# Nanobody variants against a bacterial plasmid maintenance system killer protein

Target, the plasmid maintenance system killer protein: MIVSFNGKIVKDIWETNSSKSLPKELWIRSKALLTIMHSTSELNDLKIKGESPNIRLHKLKGDRKKYWSVTIKLPWAITFQFRNGEFSQVKIENYHRG

Starting nanobody (VHH): EVQLLESGGGEVQPGGSLRLSCAASGFTFSDYSMSWYRQAPGKQREWVSTILPRGVTIYAESVKGRFTISRDNAKNTLYLQMSSLRAEDTAVYYCAKDKEAGLFSFDEEGLYWGQGTLVTVKP

The two are predicted to dock like this:
């Protein structure tokens, strides 16, 4: 279950199924991932057929070590915290590998 | 060998209902996400709905609130309950299985497909 969102992109996708900042080809996939997150208490339900095993569903490092990332399609991902079956601070962002 | 056989298509009046079935064999049905797709004449095949192994369901916006996907793992059968049908729902409906366990495979090469069942909503 999603309990909070962070940022405009994810709110626009959630509320209107669209975003001016996210490529149109990713709108349906992004909404589907958010819907799964809202409907489940299990991280494993977010596994998708990814383009690379190393970036599918993984925990972030460093300053964001409390966050997870699930890839929509490179370079775009959904990041979030997960605790007790709840998703919080859910954000759609451009994933950069430094 | 993977086999998917759709049934339940037919002609229906606007506002009517149909239930589609997909009999599945050749794999452990309960381990896989299953999907419905449709293709209207002269159009690209489009995603309709997916159900995950654990029962989470997702829908294309055009069918949300009108269609219900479900599965019966004991019978190896996928269902699509369609209601409030409209002319634009006229299409061949396909059952699809991901080749690998996965949540989203919009890549047609990543899917096994059934033969399809025709749904016609009369004008």

The site combined a helical face of the target, including Ile28, Arg29, Ala32, Leu33 and Ile36, with a neighbouring stretch from Asp45 to Ser52. The nanobody met it mainly through CDR2 and CDR3. Numbering is sequential along each chain and follows no antibody scheme.

All structures and outcomes were computed, and none was measured experimentally. Each round mutated the binder and was compared with the baseline, the best design up to that point.

## The helical face and its flanking loop

Round 1 changed leucine 52 to lysine and phenylalanine 104 to isoleucine, and predicted binding was greatly reduced. Leu52 had rested against target Ile36, while Phe104 had covered target Arg29, Ala32, Leu33 and Ile36. The variant could not be placed reliably. A charge beside this nonpolar patch and the loss of a broad ring were both plausible causes.

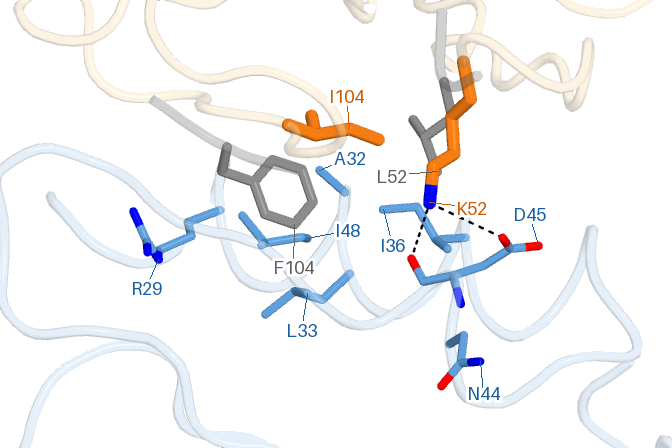
Leucine 52 to lysine and phenylalanine 104 to isoleucine, with old side chains gray, new ones orange, and target residues including Ala32, Leu33 and Ile36 blue. The close-ups each come from a single predicted structure, whose polar contacts are dashed; the text follows the consensus of the predictions, so the two can differ.

With arginine 54 to leucine and leucine 103 to tryptophan in round 2, the modelled interaction got weaker. Arg54 had formed a salt bridge with target Asp45, and Leu103 had touched target Leu46 and Ile48. No dependable pose emerged, but leucine cannot form that bridge, and tryptophan may have been too bulky.

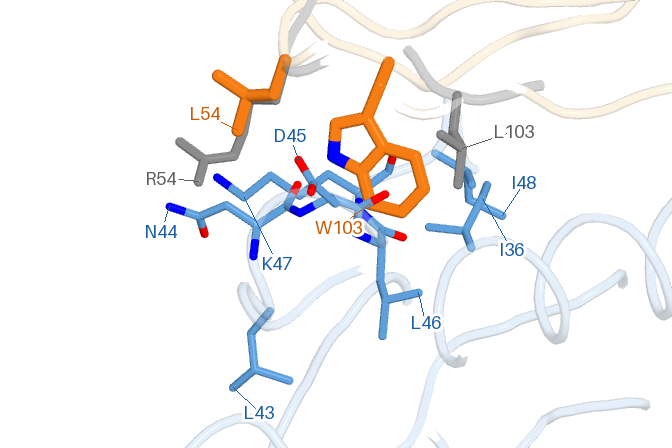
Arginine 54 to leucine and leucine 103 to tryptophan, overlaid on the baseline pose near target Asp45, Leu46 and Ile48.

Round 3, isoleucine 58 to arginine with phenylalanine 104 to histidine, was predicted to bind much more weakly. Ile58 had lain across target Ala32, Thr35 and Ile36, sharing the helix with the binder's Phe104. The new geometry was uncertain, though polar replacements probably suited this greasy surface poorly.

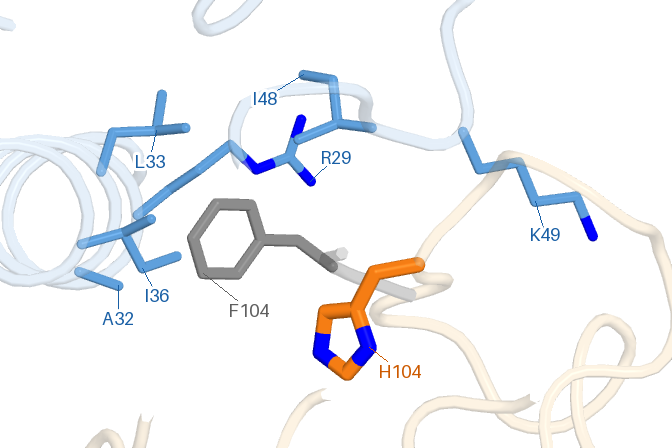
Phenylalanine 104 to histidine, overlaid on the baseline pose near target Arg29, Ala32, Leu33 and Ile36.

In round 4, leucine 103 to valine and glycine 110 to asparagine left predicted binding essentially unchanged. The pose shifted, and position 103 exchanged target Leu46 and Ile48 for Lys49. Asn110 touched and hydrogen-bonded to that lysine, where glycine had made no steady contact, and the binder's Phe104 gained a backbone hydrogen bond to it. Gains and losses may have cancelled, and neither mutation was kept.

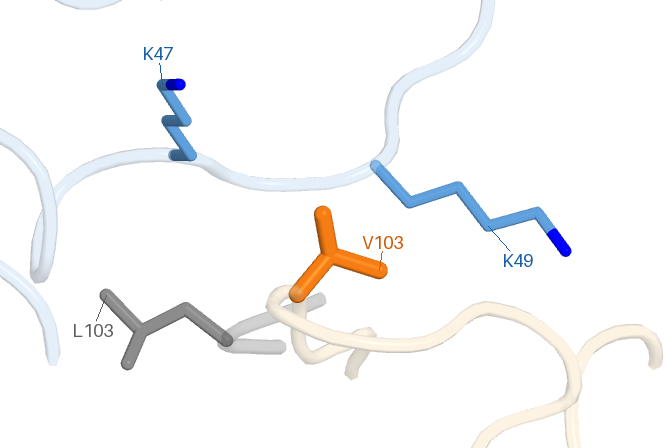
Leucine 103 to valine beside target Lys47 and Lys49, with the old binder overlaid on the new pose.

Round 5 paired leucine 52 to tyrosine with phenylalanine 106 to tyrosine and was predicted to be harmful. Leu52 had contacted target Ile36, and Phe106 target Ile28 and Arg29. Extra bulk or a poorly accommodated hydroxyl might have been responsible, but there was no reliable structure to check.

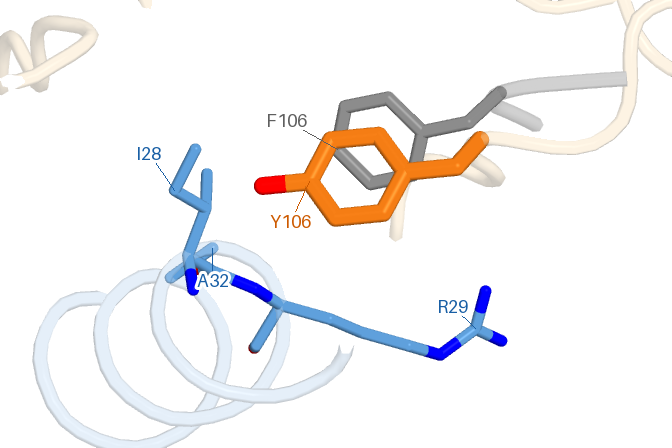
Phenylalanine 106 to tyrosine beside target Ile28, Arg29 and Ala32.

Leucine 52 to glutamate and valine 56 to phenylalanine, in round 6, made the modelled interaction far weaker. Both original side chains had leaned on target Ile36. The variant's placement was unresolved, and a carboxylate or a large ring may have been hard to fit around that isoleucine.

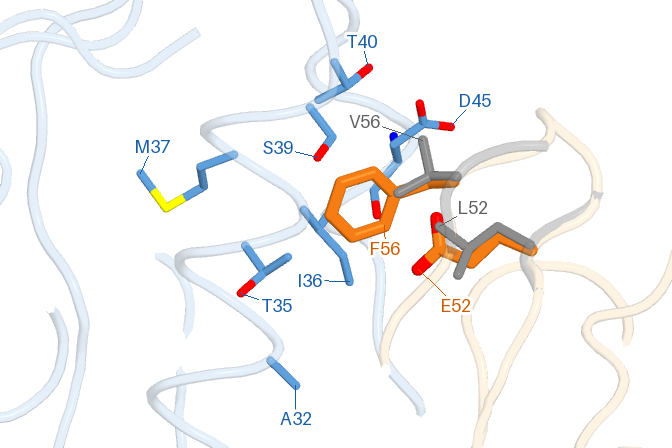
Leucine 52 to glutamate and valine 56 to phenylalanine, overlaid on the baseline pose near target Thr35, Ile36 and Ser39.

Round 7 combined leucine 52 to tyrosine with glycine 102 to tryptophan, and predicted binding fell steeply. Leu52 had sat on target Ile36, while Gly102 had only grazed target Ile48 and Lys49. No trustworthy pose resulted. The rings may have crowded the interface, or CDR3 may have needed glycine's flexibility. The starting design remained the baseline.

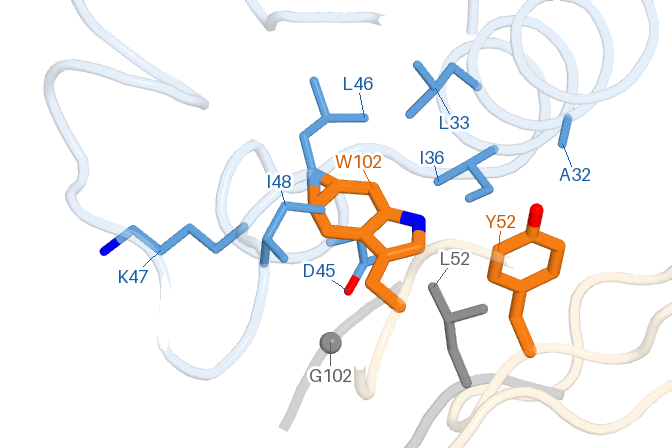
Leucine 52 to tyrosine and glycine 102 to tryptophan near target Ile36, Lys47 and Ile48.

## Binder position 56 and the CDR3 backbone

Round 8 changed valine 56 to isoleucine and glycine 110 to asparagine, and the variant was predicted to bind much more tightly. Ile56 touched target Ile36 as valine had, and position 110 still had no steady partner. Elsewhere, the binder's Glu100 gained contact with target Ile48. Isoleucine's extra carbon may have filled space better, but the contacts did not explain so large a gain or assign it to either mutation. Both entered the baseline.

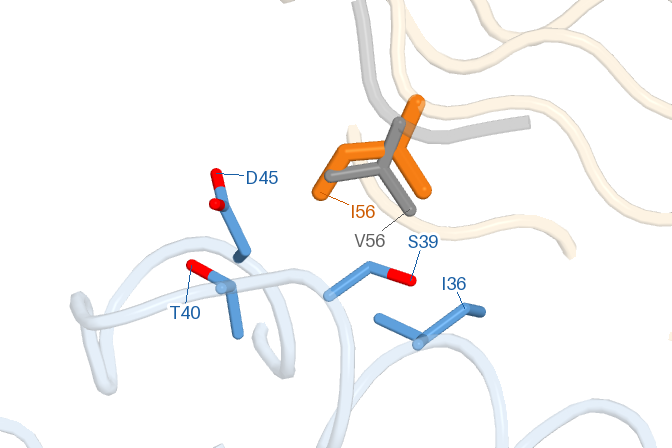
Valine 56 to isoleucine beside target Ile36, Ser39, Thr40 and Asp45.

Round 9 changed isoleucine 56 to valine and alanine 101 to arginine, which greatly reduced predicted binding. Val56 still reached target Ile36. Ala101 had nestled against target Lys49 and shared a backbone hydrogen bond with it, whereas arginine only brushed it. The binder's Leu103 lost its backbone bond to target Lys47, and both it and Glu100 lost target Ile48. This suggested that CDR3 had loosened from the target loop.

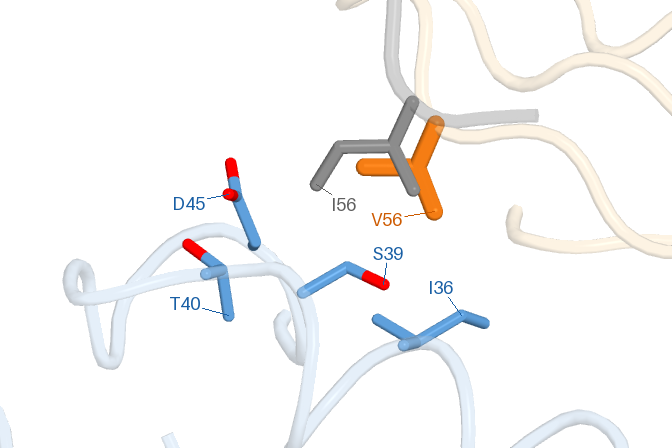
Isoleucine 56 to valine beside target Ile36, Ser39, Thr40 and Asp45.

Isoleucine 56 to histidine with leucine 103 to tryptophan, in round 10, was predicted to be very harmful. Ile56 had met target Ile36, while Leu103 had sat among target Leu33, Leu46 and Ile48 with its backbone bonded to Lys47. As in round 2, a variant carrying Trp103 had no credible placement. That hinted at limited room, although the polar histidine could also have contributed.

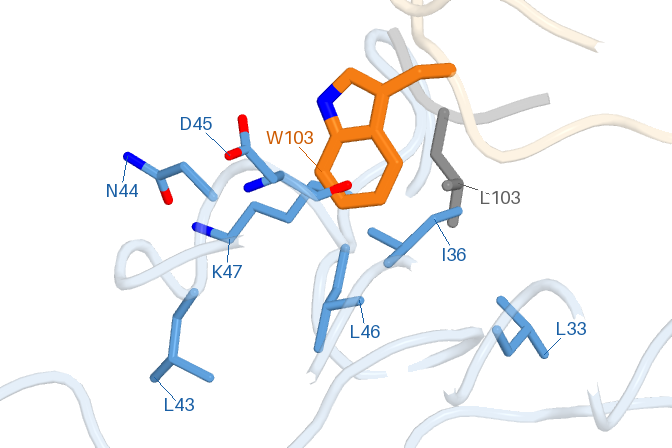
Leucine 103 to tryptophan, overlaid on the baseline pose near target Leu33, Ile36, Leu46 and Lys47.

In round 11, isoleucine 56 to glutamate and leucine 103 to tyrosine left the modelled interaction much weaker. In a shifted pose, Glu56 left target Ile36 for Thr35 and a hydrogen bond to Ser39. Tyr103 touched target Leu33, Ile36 and Ile48 but gave up Leu46. The backbone bonds to target Lys47 and Lys49 disappeared, as did the salt bridge from binder Asp107 to target Arg29. The new contacts apparently could not repay those losses.

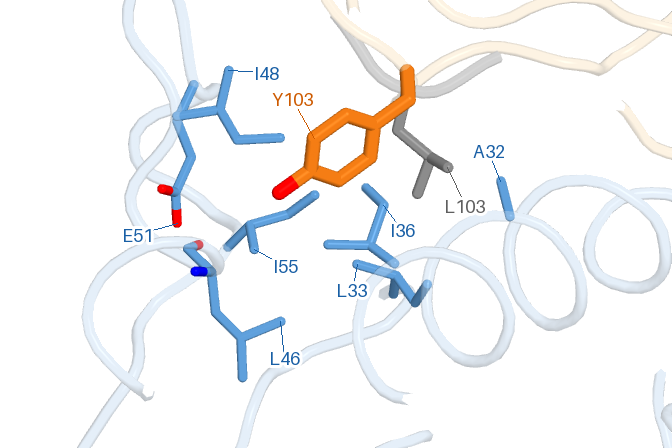
Leucine 103 to tyrosine near target Leu33, Ile36 and Ile48, with the old binder overlaid on the new pose.

## The salt bridges and binder position 58

Round 12 introduced arginine 54 to lysine and isoleucine 58 to methionine, and predicted binding dropped sharply. Lys54 kept the bridge to target Asp45, but Met58 held only target Ala32, losing Thr35 and Ile36. The binder moved, and its Asp31 gained a salt bridge to target Lys49 while both backbone bonds to that loop broke. Even conservative mutations seemed able to displace CDR3.

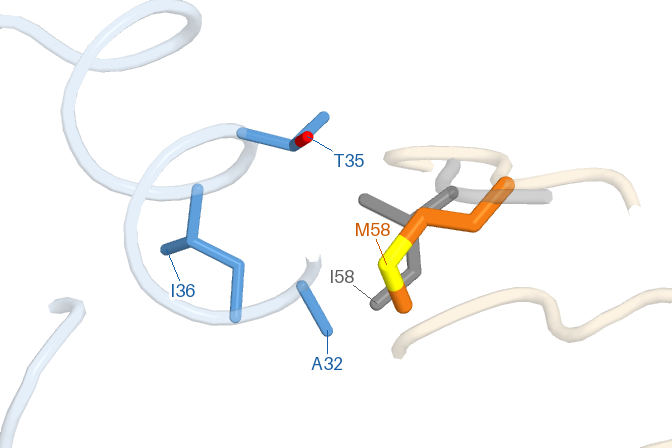
Isoleucine 58 to methionine beside target Ala32, Thr35 and Ile36.

The round 13 variant, isoleucine 58 to tyrosine with glutamate 100 to glutamine, was predicted to bind far more weakly. Ile58 had lain against the target helix and Glu100 against target Ile48. The new contacts could not be established, but a third setback involving position 58 suggested a preference for isoleucine's compact, branched shape.

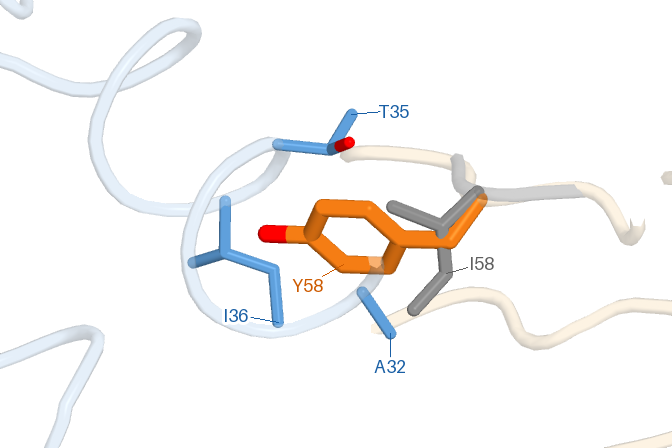
Isoleucine 58 to tyrosine, overlaid on the baseline pose near target Ala32, Thr35 and Ile36.

Arginine 54 to histidine and aspartate 107 to serine, in round 14, greatly weakened the modelled interaction. Their respective salt bridges to target Asp45 and Arg29 vanished. His54 settled on target Ile36 and Ile48, and Ser107 found no stable partner. As the pose shifted, binder Ile58 lost target Ile36, and binder Ala101 lost its bond to target Lys49. The bridges may have helped orient the nanobody. The round 8 design stayed the baseline.

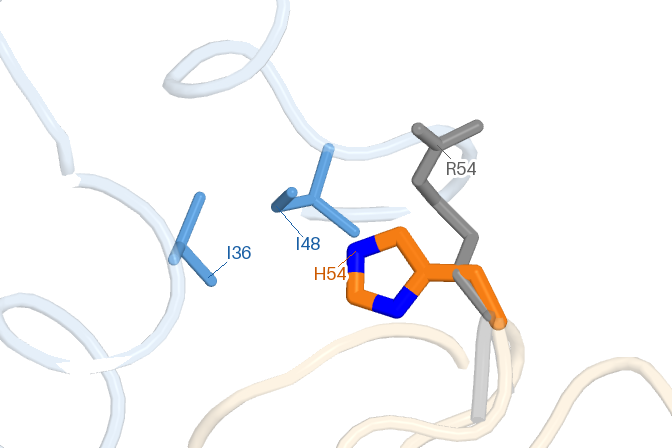
Arginine 54 to histidine near target Ile36 and Ile48, with the old binder overlaid on the new pose.

## Around target Ile36 and Ile48

Round 15 introduced glutamate 100 to tyrosine and leucine 103 to methionine, and predicted binding improved. Tyr100 kept target Ile48 and extended along the loop to Gly50 and Ser52. Met103 preserved leucine's contacts, including the backbone bond to target Lys47, and added target Ile36. A broad ring and a flexible nonpolar chain plausibly covered more surface, though their effects were not separated. Both were carried forward.

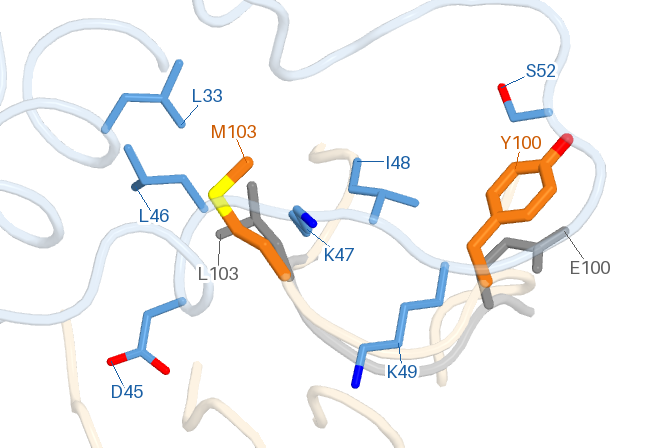
Glutamate 100 to tyrosine and leucine 103 to methionine near target Leu33, Leu46, Ile48 and Ser52.

Round 16, isoleucine 56 to proline with serine 105 to aspartate, was predicted to be strongly harmful. In this baseline Ile56 reached target Ile36, Ser39, Thr40 and Asp45, a patch that proline only skimmed. Ser105 had lightly touched target Arg29 and Ile48, whereas Asp105 contacted and hydrogen-bonded to target Asn54. Binder Phe104 also gained target Ala32. The lost packing at position 56 probably outweighed these additions.

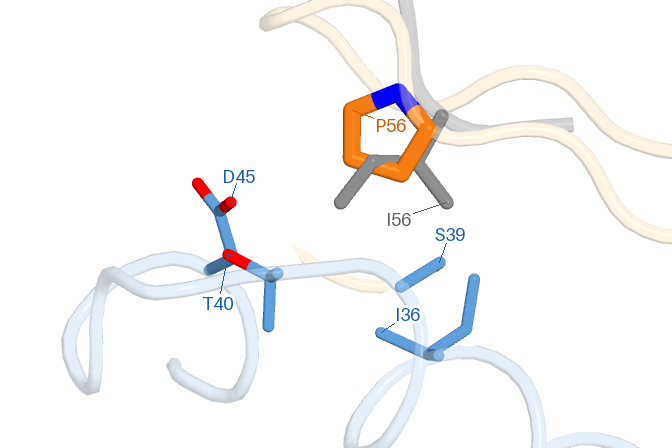
Isoleucine 56 to proline beside target Ile36, Ser39, Thr40 and Asp45.

With leucine 52 to serine and tyrosine 100 to phenylalanine in round 17, predicted binding was much reduced. The binder's position 52 lost its hold on target Ile36. Phe100 retained the tyrosine's partners and added target Glu51. Losing leucine was therefore the likelier cause, although a role for the tyrosine hydroxyl could not be excluded.

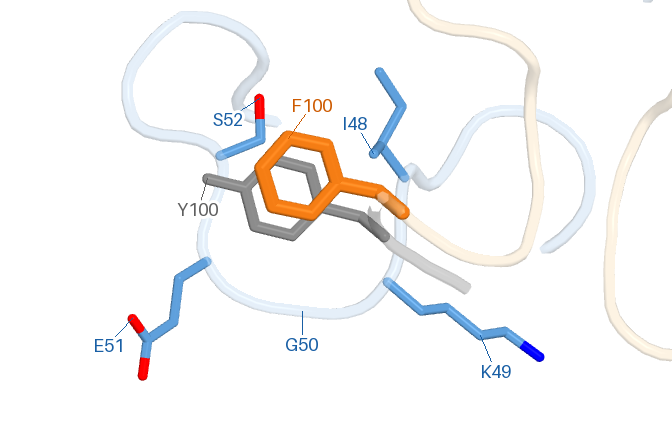
Tyrosine 100 to phenylalanine beside target Ile48, Gly50, Glu51 and Ser52.

## The whole interface

The best design came from round 15 and was predicted to bind much more tightly than the start. It carried valine 56 to isoleucine, glutamate 100 to tyrosine, leucine 103 to methionine and glycine 110 to asparagine.

Final nanobody: EVQLLESGGGEVQPGGSLRLSCAASGFTFSDYSMSWYRQAPGKQREWVSTILPRGITIYAESVKGRFTISRDNAKNTLYLQMSSLRAEDTAVYYCAKDKYAGMFSFDEENLYWGQGTLVTVKP

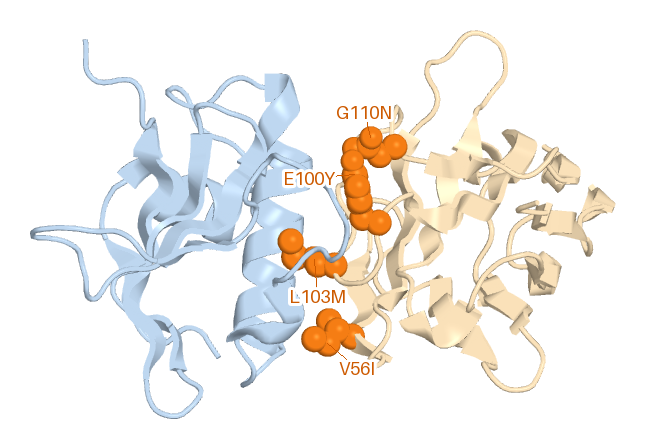
The final complex, with the target pale blue, the binder pale orange, and side chains that differ from the start as orange spheres.

The predictions favored aliphatic side chains around target Ile36, supplied by the binder's Leu52, Ile56, Ile58 and Met103. Along the target loop, they favored an aromatic residue at binder position 100 and small residues at 101 and 102, with backbone hydrogen bonds to target Lys47 and Lys49 intact. Salt bridges flanked this core, from binder Arg54 to target Glu42 and Asp45, and from binder Asp107 to target Arg29. The binder's Trp47 and Phe106 added contacts with target Ile28 and Arg29, respectively.

Because mutations came in pairs, individual preferences remained inferences. The predictions argued against charged, polar or ring-bearing replacements at binder positions 52, 56 and 58, large aromatics at 103, replacing Phe104, and removing the salt bridges. An added polar contact did not rescue variants that gave up packing on the helix.